# Mutating a minibinder against a peptidase S24-like protein

The starting design is a 65-residue minibinder that lays its second strand and second helix against a peptidase S24-like protein from Eubacteriales, possibly one domain of a longer chain.

Target: MAKVVKQVKSELIFPIIKEILDTGKSTRITVTGLSMYPFLREHIDSVELSNTSFINIHRGDIVMILRDSNEYVMHRVYRKEIDCFYIVGDAQQWIEGPLRPDQLVAIIIAVWRENKRIECINIWWRLLSSVWLLLLPLRCFIIRTYPKIRKLI

Starting binder: DEDEKDFDVDVRVRRLPKPKDKNGDPVIDLDVRVRDKNGKGKLSKEDKERIAKIIRRKVFAKLAQ

The predicted pose of the binder on its target:
């Protein structure tokens, strides 16, 4: 059985993805990591990445950024200001930032789920993304109670 | 390659048409799987660098056709 190192796979693939995106092509990869649960499910969903610019990102977009620690992270844009932006993982409550525009690597333009392609410009996708950001103060409660409810069922 | 003695790296690259973009470049679908032949489970920094080198080589070889 092949042993897949999830965190290592993401860390190792993203520099290569960046090279591909720099040629103007889009790339599809399988989701790894749990920080974007429930919108992106590890090993189940795939995402299409595209080049982007700081001007073109908005609250609710899912973006890939490079931390100063050389970690690639895929999180949702929480807030954008004139010269910086903030992100949050869908499974997290803490907001990361300020991030510089040069830390922006890519934007997710589509999600592939159960053989269906869902464009991130889809109005229902945007609505659900916006609602989830509005629920940020309640996420700790929602995330904490969901596993307990599942255990009882 | 001596790094391949320790790691089995399977790279699949496919070119997918964009469903709604007639004239756009194809989407590059990447599927990379890594197996540690020695079965350790945890990878050192050096192991990660070795695997990344293999992945990059295989990805760009397949993209070049």
């Amino acid at each position: 059985m092949a042993k897949v190192v999830k965190q290592v796979k993401s860390e190792l693939i993203f520099p290569i993805i960046k090279e591909i995106l720099d040629t103007g092509k889009s790339t599809r990869i399988t989701v790894t990591g749990l920080s974007m649960y429930p919108f992106l499910r590890e090993h189940i969903d795939s995402v299409e990445l595209s080049n982007t610019s700081f001007i073109n990102i908005h609250r609710g977009d899912i973006v890939m950024i490079l931390r100063d620690s050389n970690e690639y992270v895929m999180h949702r844009v929480y807030r954008k200001e004139i010269d910086c932006f903030y992100i949050v993982g869908d499974a997290q409550q803490w907001i990361e930032g300020p991030l510089r525009p040069d830390q922006l690597v890519a934007i997710i333009i589509a999600v592939w789920r159960e053989n269906k392609r869902i464009e991130c410009i889809n109005i229902w996708w945007r609505l659900l993304s916006s609602v989830w950001l509005l629920l940020l103060p309640l996420r700790c409660f929602i995330i904490r109670t969901y596993p307990k409810i599942r255990k009882l069922i | 390659d001596e790094d391949e003695k320790d790691f089995d790296v399977d790279v699949r690259v496919r070119r997918l048409p964009k469903p709604k973009d007639k004239n756009g470049d194809p989407v590059i679908d990447l599927d990379v799987r890594v197996r540690d032949k020695n079965g350790k489970g945890k990878l050192s920094k050096e192991d990660k660098e070795r695997i990344a080198k293999i992945i990059r080589r295989k990805v760009f070889a397949k993209l070049a056709q």

The strand pairs with the backbone of target S26 and R28, while the helix covers target L12, I16, E19 and I20. Residues belong to the binder unless marked as the target's. Every structure and binding effect here is predicted by computation, not measured.

1. Q: P19 rests on target R117, and helix residue F60 on target I16 and E19. What does P19→A/F60→W do? A: Predicted affinity is higher, and this becomes the running best. A19 lies against target W112. W60 keeps both helix contacts and adds a hydrogen bond to target E19, which phenylalanine cannot make and which may explain the gain.

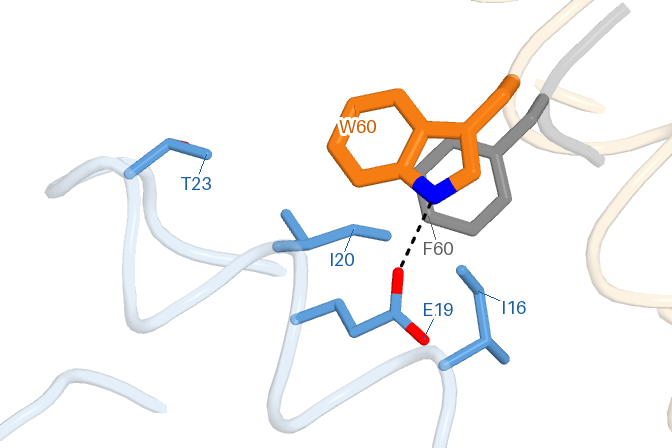
F60→W beside target I16, E19, I20 and T23, with the old side chain gray, the new one orange and target residues blue. Only one of the repeated predictions is pictured each time, with dashes for its possible hydrogen bonds; the discussion ignores those that don't recur across predictions.

2. Q: L16 touches target R28 and W112, A19 touches target W112, and D29 forms a salt bridge with target R28. V32 contacts target V8 and I13. How does L16→Q/A19→F/D29→Y/V32→Q fare? A: It comes out behind in the prediction. F19 stays on target W112, but Q16 leaves it, and Y29 offers packing without a salt bridge. Q32 bonds to the backbone of target K9 as the pairing with target V8 disappears. Any of these losses could contribute.

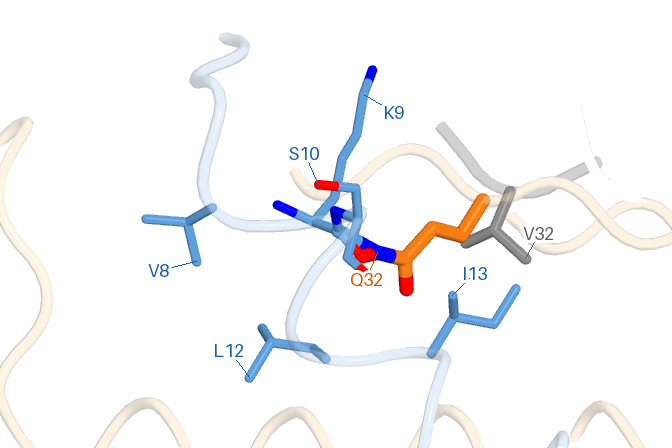
V32→Q near target V8, K9, S10, L12 and I13.

3. Q: R14 sits near the like-charged target R28, K22 grazes target G24 and N51, N23 bonds to target G24's backbone, and R56 pairs with target E19. What follows from R14→E/K22→Q/N23→H/R56→F? A: The calculation disfavors it. E14 and Q22 find no steady partner, and H23 merely touches target G24. F56 covers target P15, I16 and E19, but that packing probably cannot replace the salt bridge.

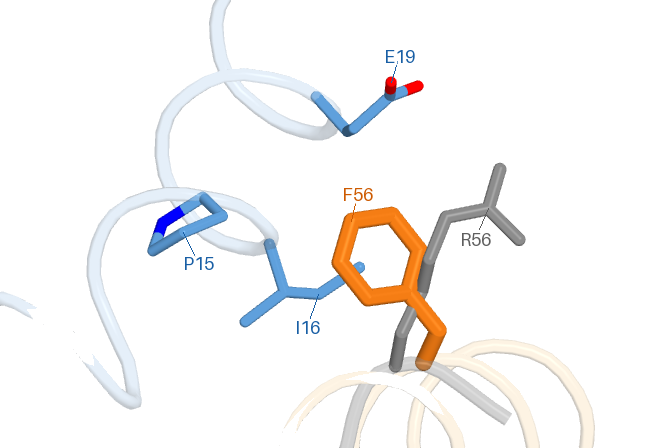
R56→F with target P15, I16 and E19.

4. Q: D29 pairs with target R28, R35 brushes target K3 and V4, K37 has no steady partner, and L63 rests on target I20. What about D29→E/R35→K/K37→V/L63→A? A: Predicted affinity is much lower. E29 keeps the salt bridge, while K35 and V37 only skim the target. A63 loses target I20, and L30 loses its backbone bond to target R28. Both a shortened hydrophobic side chain and weaker strand pairing are plausible causes.

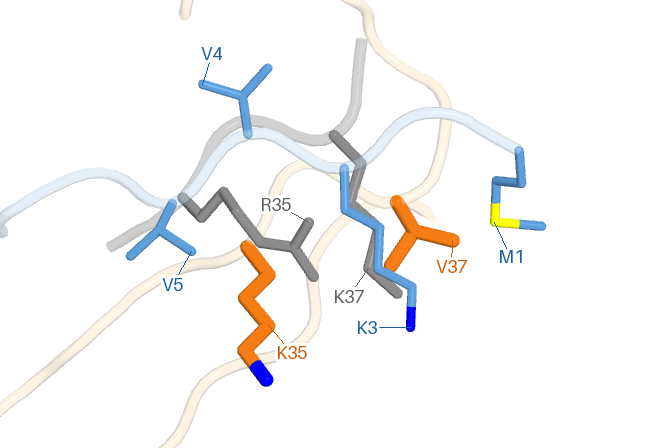
R35→K/K37→V near target M1, K3, V4 and V5.

5. Q: L30 touches target I13 and pairs with target R28's backbone, while I51 just reaches target L12. Where does L30→F/I51→V land? A: It is computed to be unfavorable. F30 contacts target I13, I17 and T27, but its backbone bond is no longer seen, and V51 still grazes target L12. The ring may be too bulky to let the strands pair well.

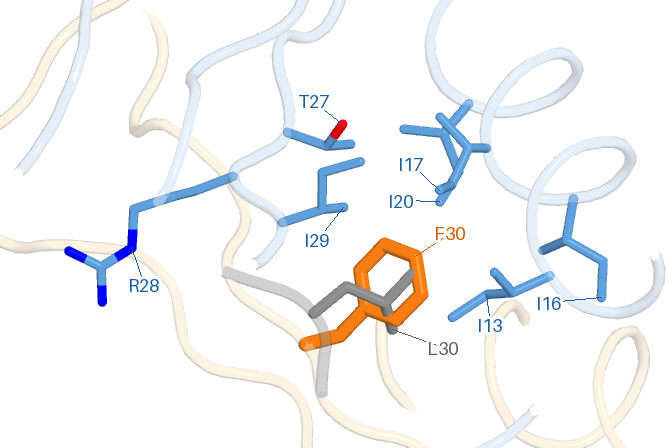
L30→F among target I13, I16, I17, I20, T27, R28 and I29.

6. Q: R14 lies near target R28, L16 touches target R28 and W112, D25 pairs with target K25, and R33 rests on target V5. How does R14→I/L16→Y/D25→K/R33→Y compare? A: It falls far behind in the prediction. I14, K25 and Y33 have no steady contacts, and Y16 hydrogen-bonds to target R28 but leaves target W112. Target R28 also loses D29's salt bridge and L30's backbone bond. The charge reversal and the disturbed strand probably both cost something.

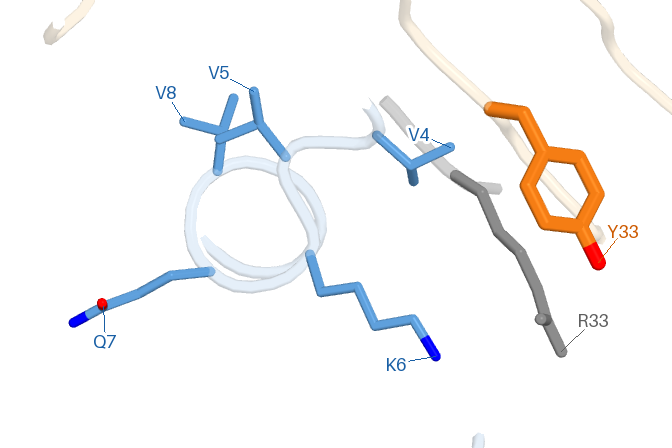
R33→Y alongside target V4, V5, K6, Q7 and V8.

7. Q: L30 contacts target I13 and R28, A52 grazes target L12, I55 rests on that leucine, and L63 meets target I20. What is the effect of L30→I/A52→M/I55→M/L63→I? A: The calculation favors it, making it the running best. I30 keeps the backbone bond and touches target T27, and I63 stays on target I20. M52 reaches target L12 and P15, and M55 spans target L12, I13 and I16. Flexible methionines plausibly fill this hydrophobic face better, though no mutation is tested alone.

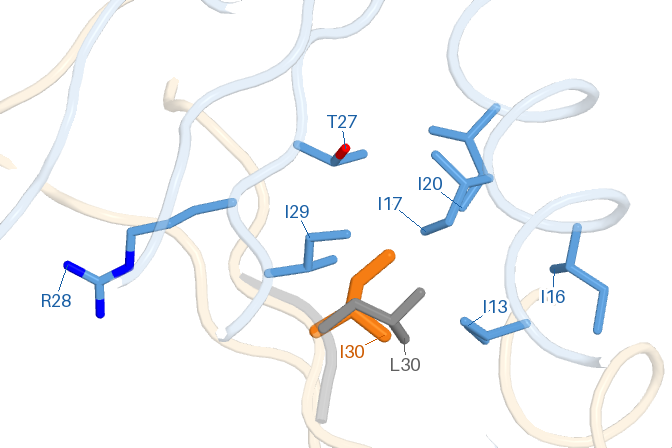
L30→I among target I13, I16, I17, I20, T27, R28 and I29.

8. Q: K18 has no steady partner, N23 bonds to target G24's backbone, I28 touches target K25 and pairs with target S26 and R28, and R35 rests on target V4. What does K18→E/N23→Q/I28→L/R35→Y bring? A: Predicted affinity is higher, so all four mutations join the running best. E18 meets target W112, Q23 bonds to target T23's backbone, L28 preserves the old contacts, and Y35 lies along target V5, K6 and Q7. New bonds link K22 to target N51 and D36 to target K6. A longer strand pairing and a better anchored loop may share the credit.

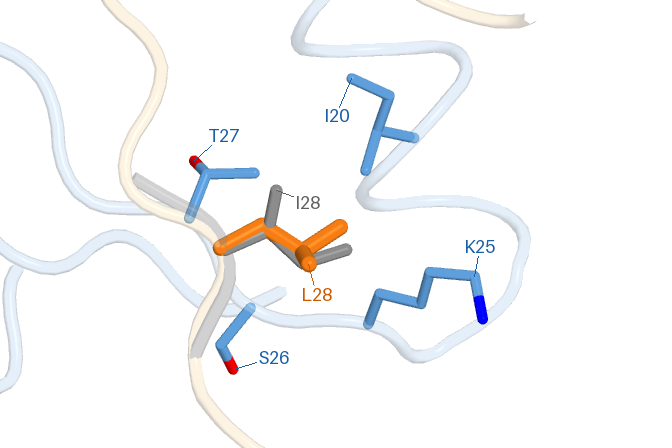
I28→L beside target I20, K25, S26 and T27.

9. Q: R14 is near target R28, L16 touches target R28 and W112, D21 bonds to target S26's backbone, and L43 rests on target V8. How does R14→A/L16→M/D21→E/L43→Q do? A: This variant is disfavored by the calculation. M16 and Q43 keep their partners, but A14 and E21 have none, and K22 and Q23 lose their hydrogen bonds. Aspartate's shorter reach may be what holds this loop in place.

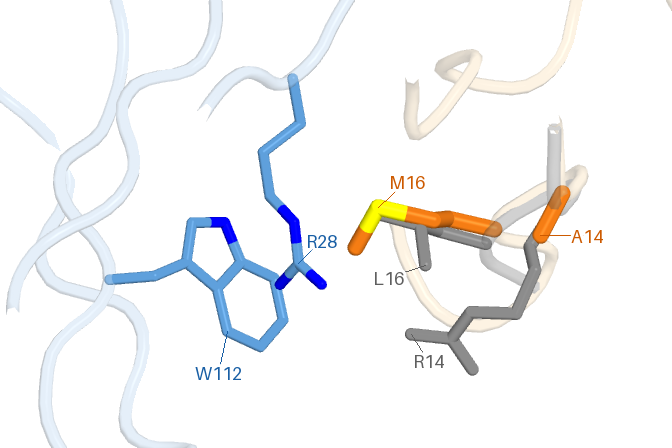
L16→M/R14→A with target R28 and W112.

10. Q: R14 and L16 still flank target R28, with L16 also on target W112. A19 touches target R117, and V59 touches target I16. What comes of R14→L/L16→F/A19→S/V59→M? A: Predicted affinity is much lower. S19 bonds to target E48 and R117, and M59 adds target I13. However, L14 has no partner, F16 leaves target W112, and D21 loses its backbone bond. A displaced loop is possible, but the contacts do not explain so large a drop.

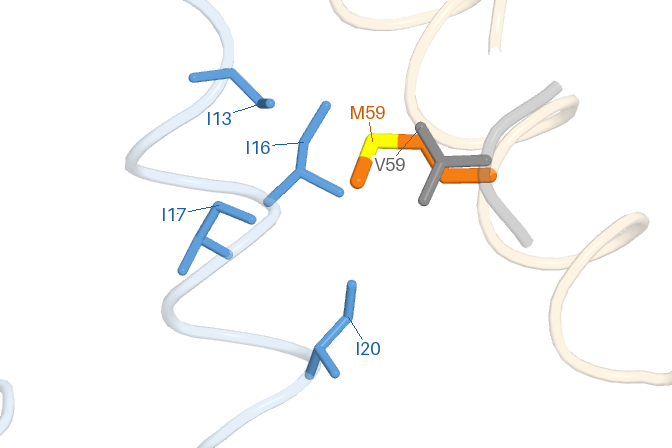
V59→M near target I13, I16, I17 and I20.

11. Q: D21 bonds to target S26, V27 nestles against target S26, T27, R28 and E48, Y35 covers target V5 to Q7, and R56 pairs with target E19. What is predicted for D21→E/V27→D/Y35→D/R56→Q? A: It is computed to be strongly unfavorable, and no binding arrangement is reliable. Chemistry suggests that D27 would put a charge in a packed site near the acidic target E48, while Q56 could not form the salt bridge.

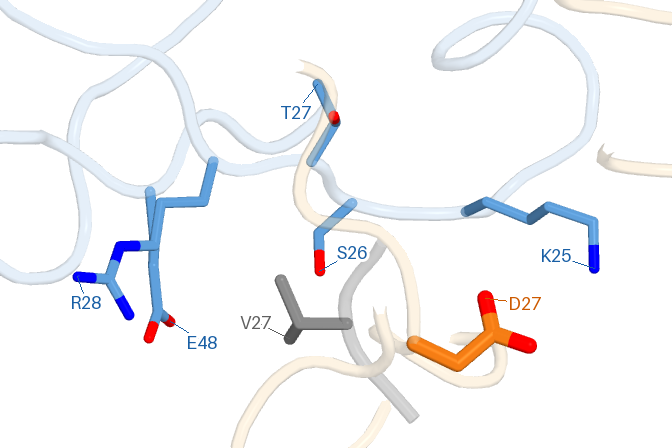
V27→D with target K25, S26, T27, R28 and E48.

12. Q: R14 and L16 sit by target R28, I30 pairs with its backbone and touches target T27, and R56 bridges to target E19. How does R14→K/L16→K/I30→K/R56→E turn out? A: It comes out far behind in the prediction, with its position on the target uncertain. Lysines would bring charge to two hydrophobic positions near target R28, and E56 would face the like-charged target E19, so repulsion is a likely factor.

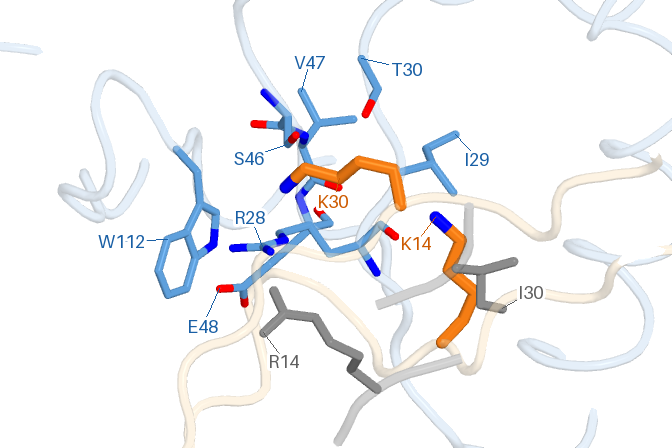
I30→K/R14→K, overlaid on the earlier design's pose, with target R28, I29, T30, S46, V47, E48 and W112.

13. Q: L16 touches target R28 and W112, L28 pairs with target S26 and R28, V32 rests on target I13, and Y35 covers target V5 to Q7. What happens with L16→W/L28→Q/V32→Y/Y35→R? A: The calculation strongly disfavors it. W16 leaves target W112, Q28 keeps only the bond to target R28, and R35 shifts to target A2. Y32 bonds to the backbone of target K9 and S10, but V34 no longer pairs with target V8. The strand appears to loosen at both ends.

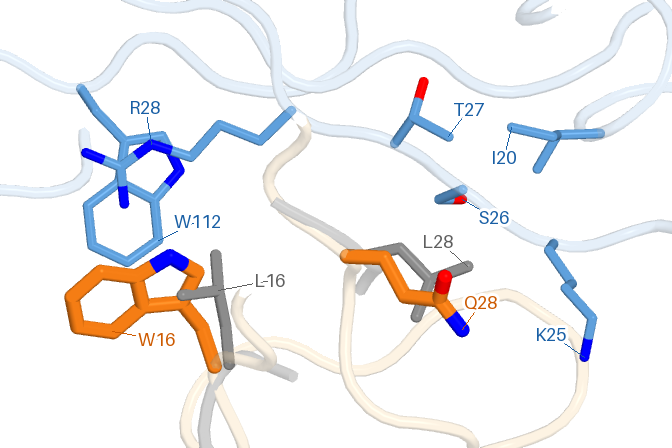
L28→Q/L16→W near target I20, K25, S26, T27, R28 and W112.

14. Q: D8 has no steady partner, L28 touches target K25, V32 touches target I13, and W60 bonds to target E19 and rests on target I20. How does D8→N/L28→W/V32→Y/W60→L compare? A: Predicted affinity is far lower. N8 remains unengaged, W28 keeps the strand pairing, and Y32 bonds to target S10's backbone. L60 only skims its partners, and D21, K22 and Q23 each lose a hydrogen bond. Removing the indole and crowding the strand may both matter.

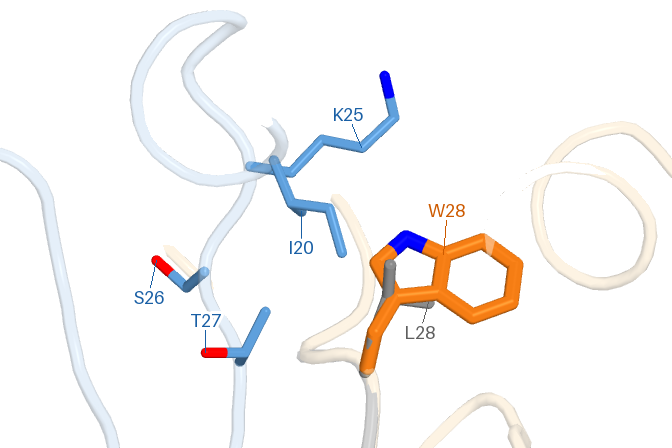
L28→W beside target I20, K25, S26 and T27.

15. Q: D21 and Q23 bond to the backbone of target S26 and T23 respectively, V34 pairs with target V8, and W60 bonds to target E19. What does D21→H/Q23→T/V34→R/W60→L do? A: It is computed to be highly unfavorable. H21 and T23 lose those bonds, and L60 touches only target I16. R34 pairs with target K6 instead, placing like charges together. The damage is probably spread across loop, strand and helix.

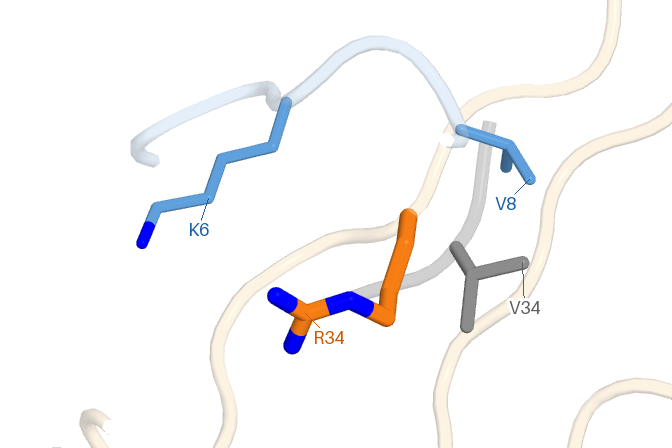
V34→R with target K6 and V8.

16. Q: D21 bonds to target S26's backbone, and K22 bonds to target N51. Where does D21→S/K22→G land? A: It comes out behind in the prediction. S21 only brushes target S26, G22 has no steady contact, and Q23 lets go of target T23 and G24. With both mutations in one loop, the result suggests that its hydrogen bonds support one another.

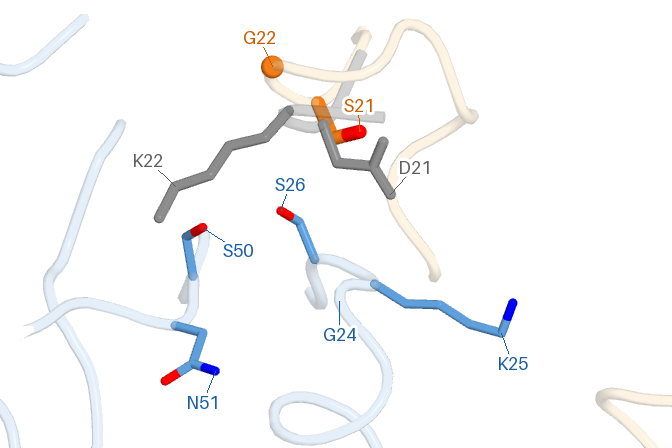
D21→S/K22→G near target G24, K25, S26, S50 and N51.

17. Q: D21 bonds to target S26, L28 and I30 pair with the target's strand, and R56 bridges to target E19. What is the outcome of D21→E/L28→V/I30→M/R56→A? A: The calculation disfavors it heavily and yields no trustworthy placement. The first three mutations look conservative, but they may alter the fit of loop and strand just as A56 removes the helix's salt bridge.

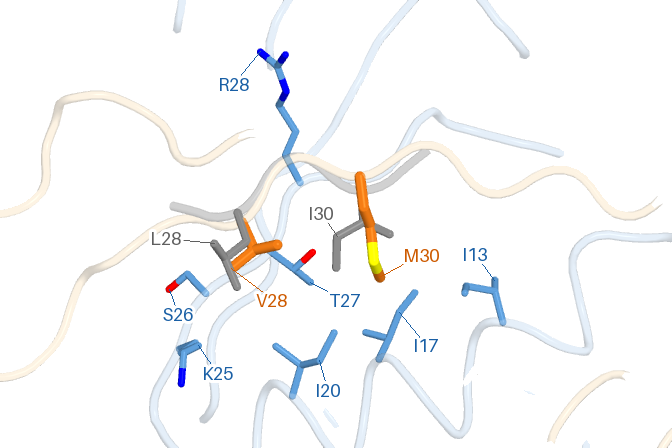
L28→V/I30→M with target I13, I17, I20, K25, S26, T27 and R28.

The best design overall comes from trial 8 and also carries the mutations of trials 1 and 7. Its predicted affinity is far higher than the starting design's, and its interface is modelled with confidence.

Final binder: DEDEKDFDVDVRVRRLPEAKDKQGDPVLDIDVRVYDKNGKGKLSKEDKERIMKIMRRKVWAKIAQ

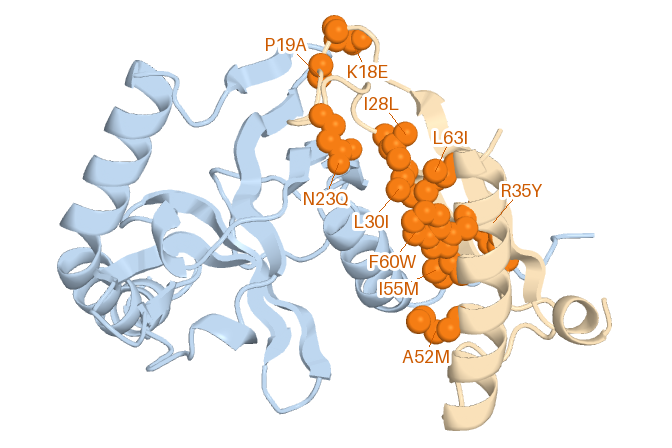
The final complex, with the target pale blue, the binder pale orange and side chains that differ from the start as orange spheres.

The predictions favor a binder strand paired with two stretches of target backbone: L28 and I30 with target S26 and R28, and V34 and D36 with target V8 and K6. They favor modest aliphatic side chains at 27, 28, 30, 32 and 34, an acid at 29 facing target R28, and tyrosine at 35. On the helix, they favor hydrophobic M52, M55, V59 and I63 over target L12, I16 and I20, with R56 and W60 engaging target E19. In the loop, they favor L16 against target R28 and W112, and hydrogen bonds from D21, K22 and Q23.

Since mutations come in groups, the warnings for individual positions are inferences. The predictions argue against aromatic rings at 16, 28, 30 and 32, charges at 27, 30 and 34, shrinking 60 or 63, and replacing D21 or R56. Removing R14's apparent repulsion with target R28 never accompanies a predicted gain, and extra packing elsewhere does not seem to repay lost strand pairing.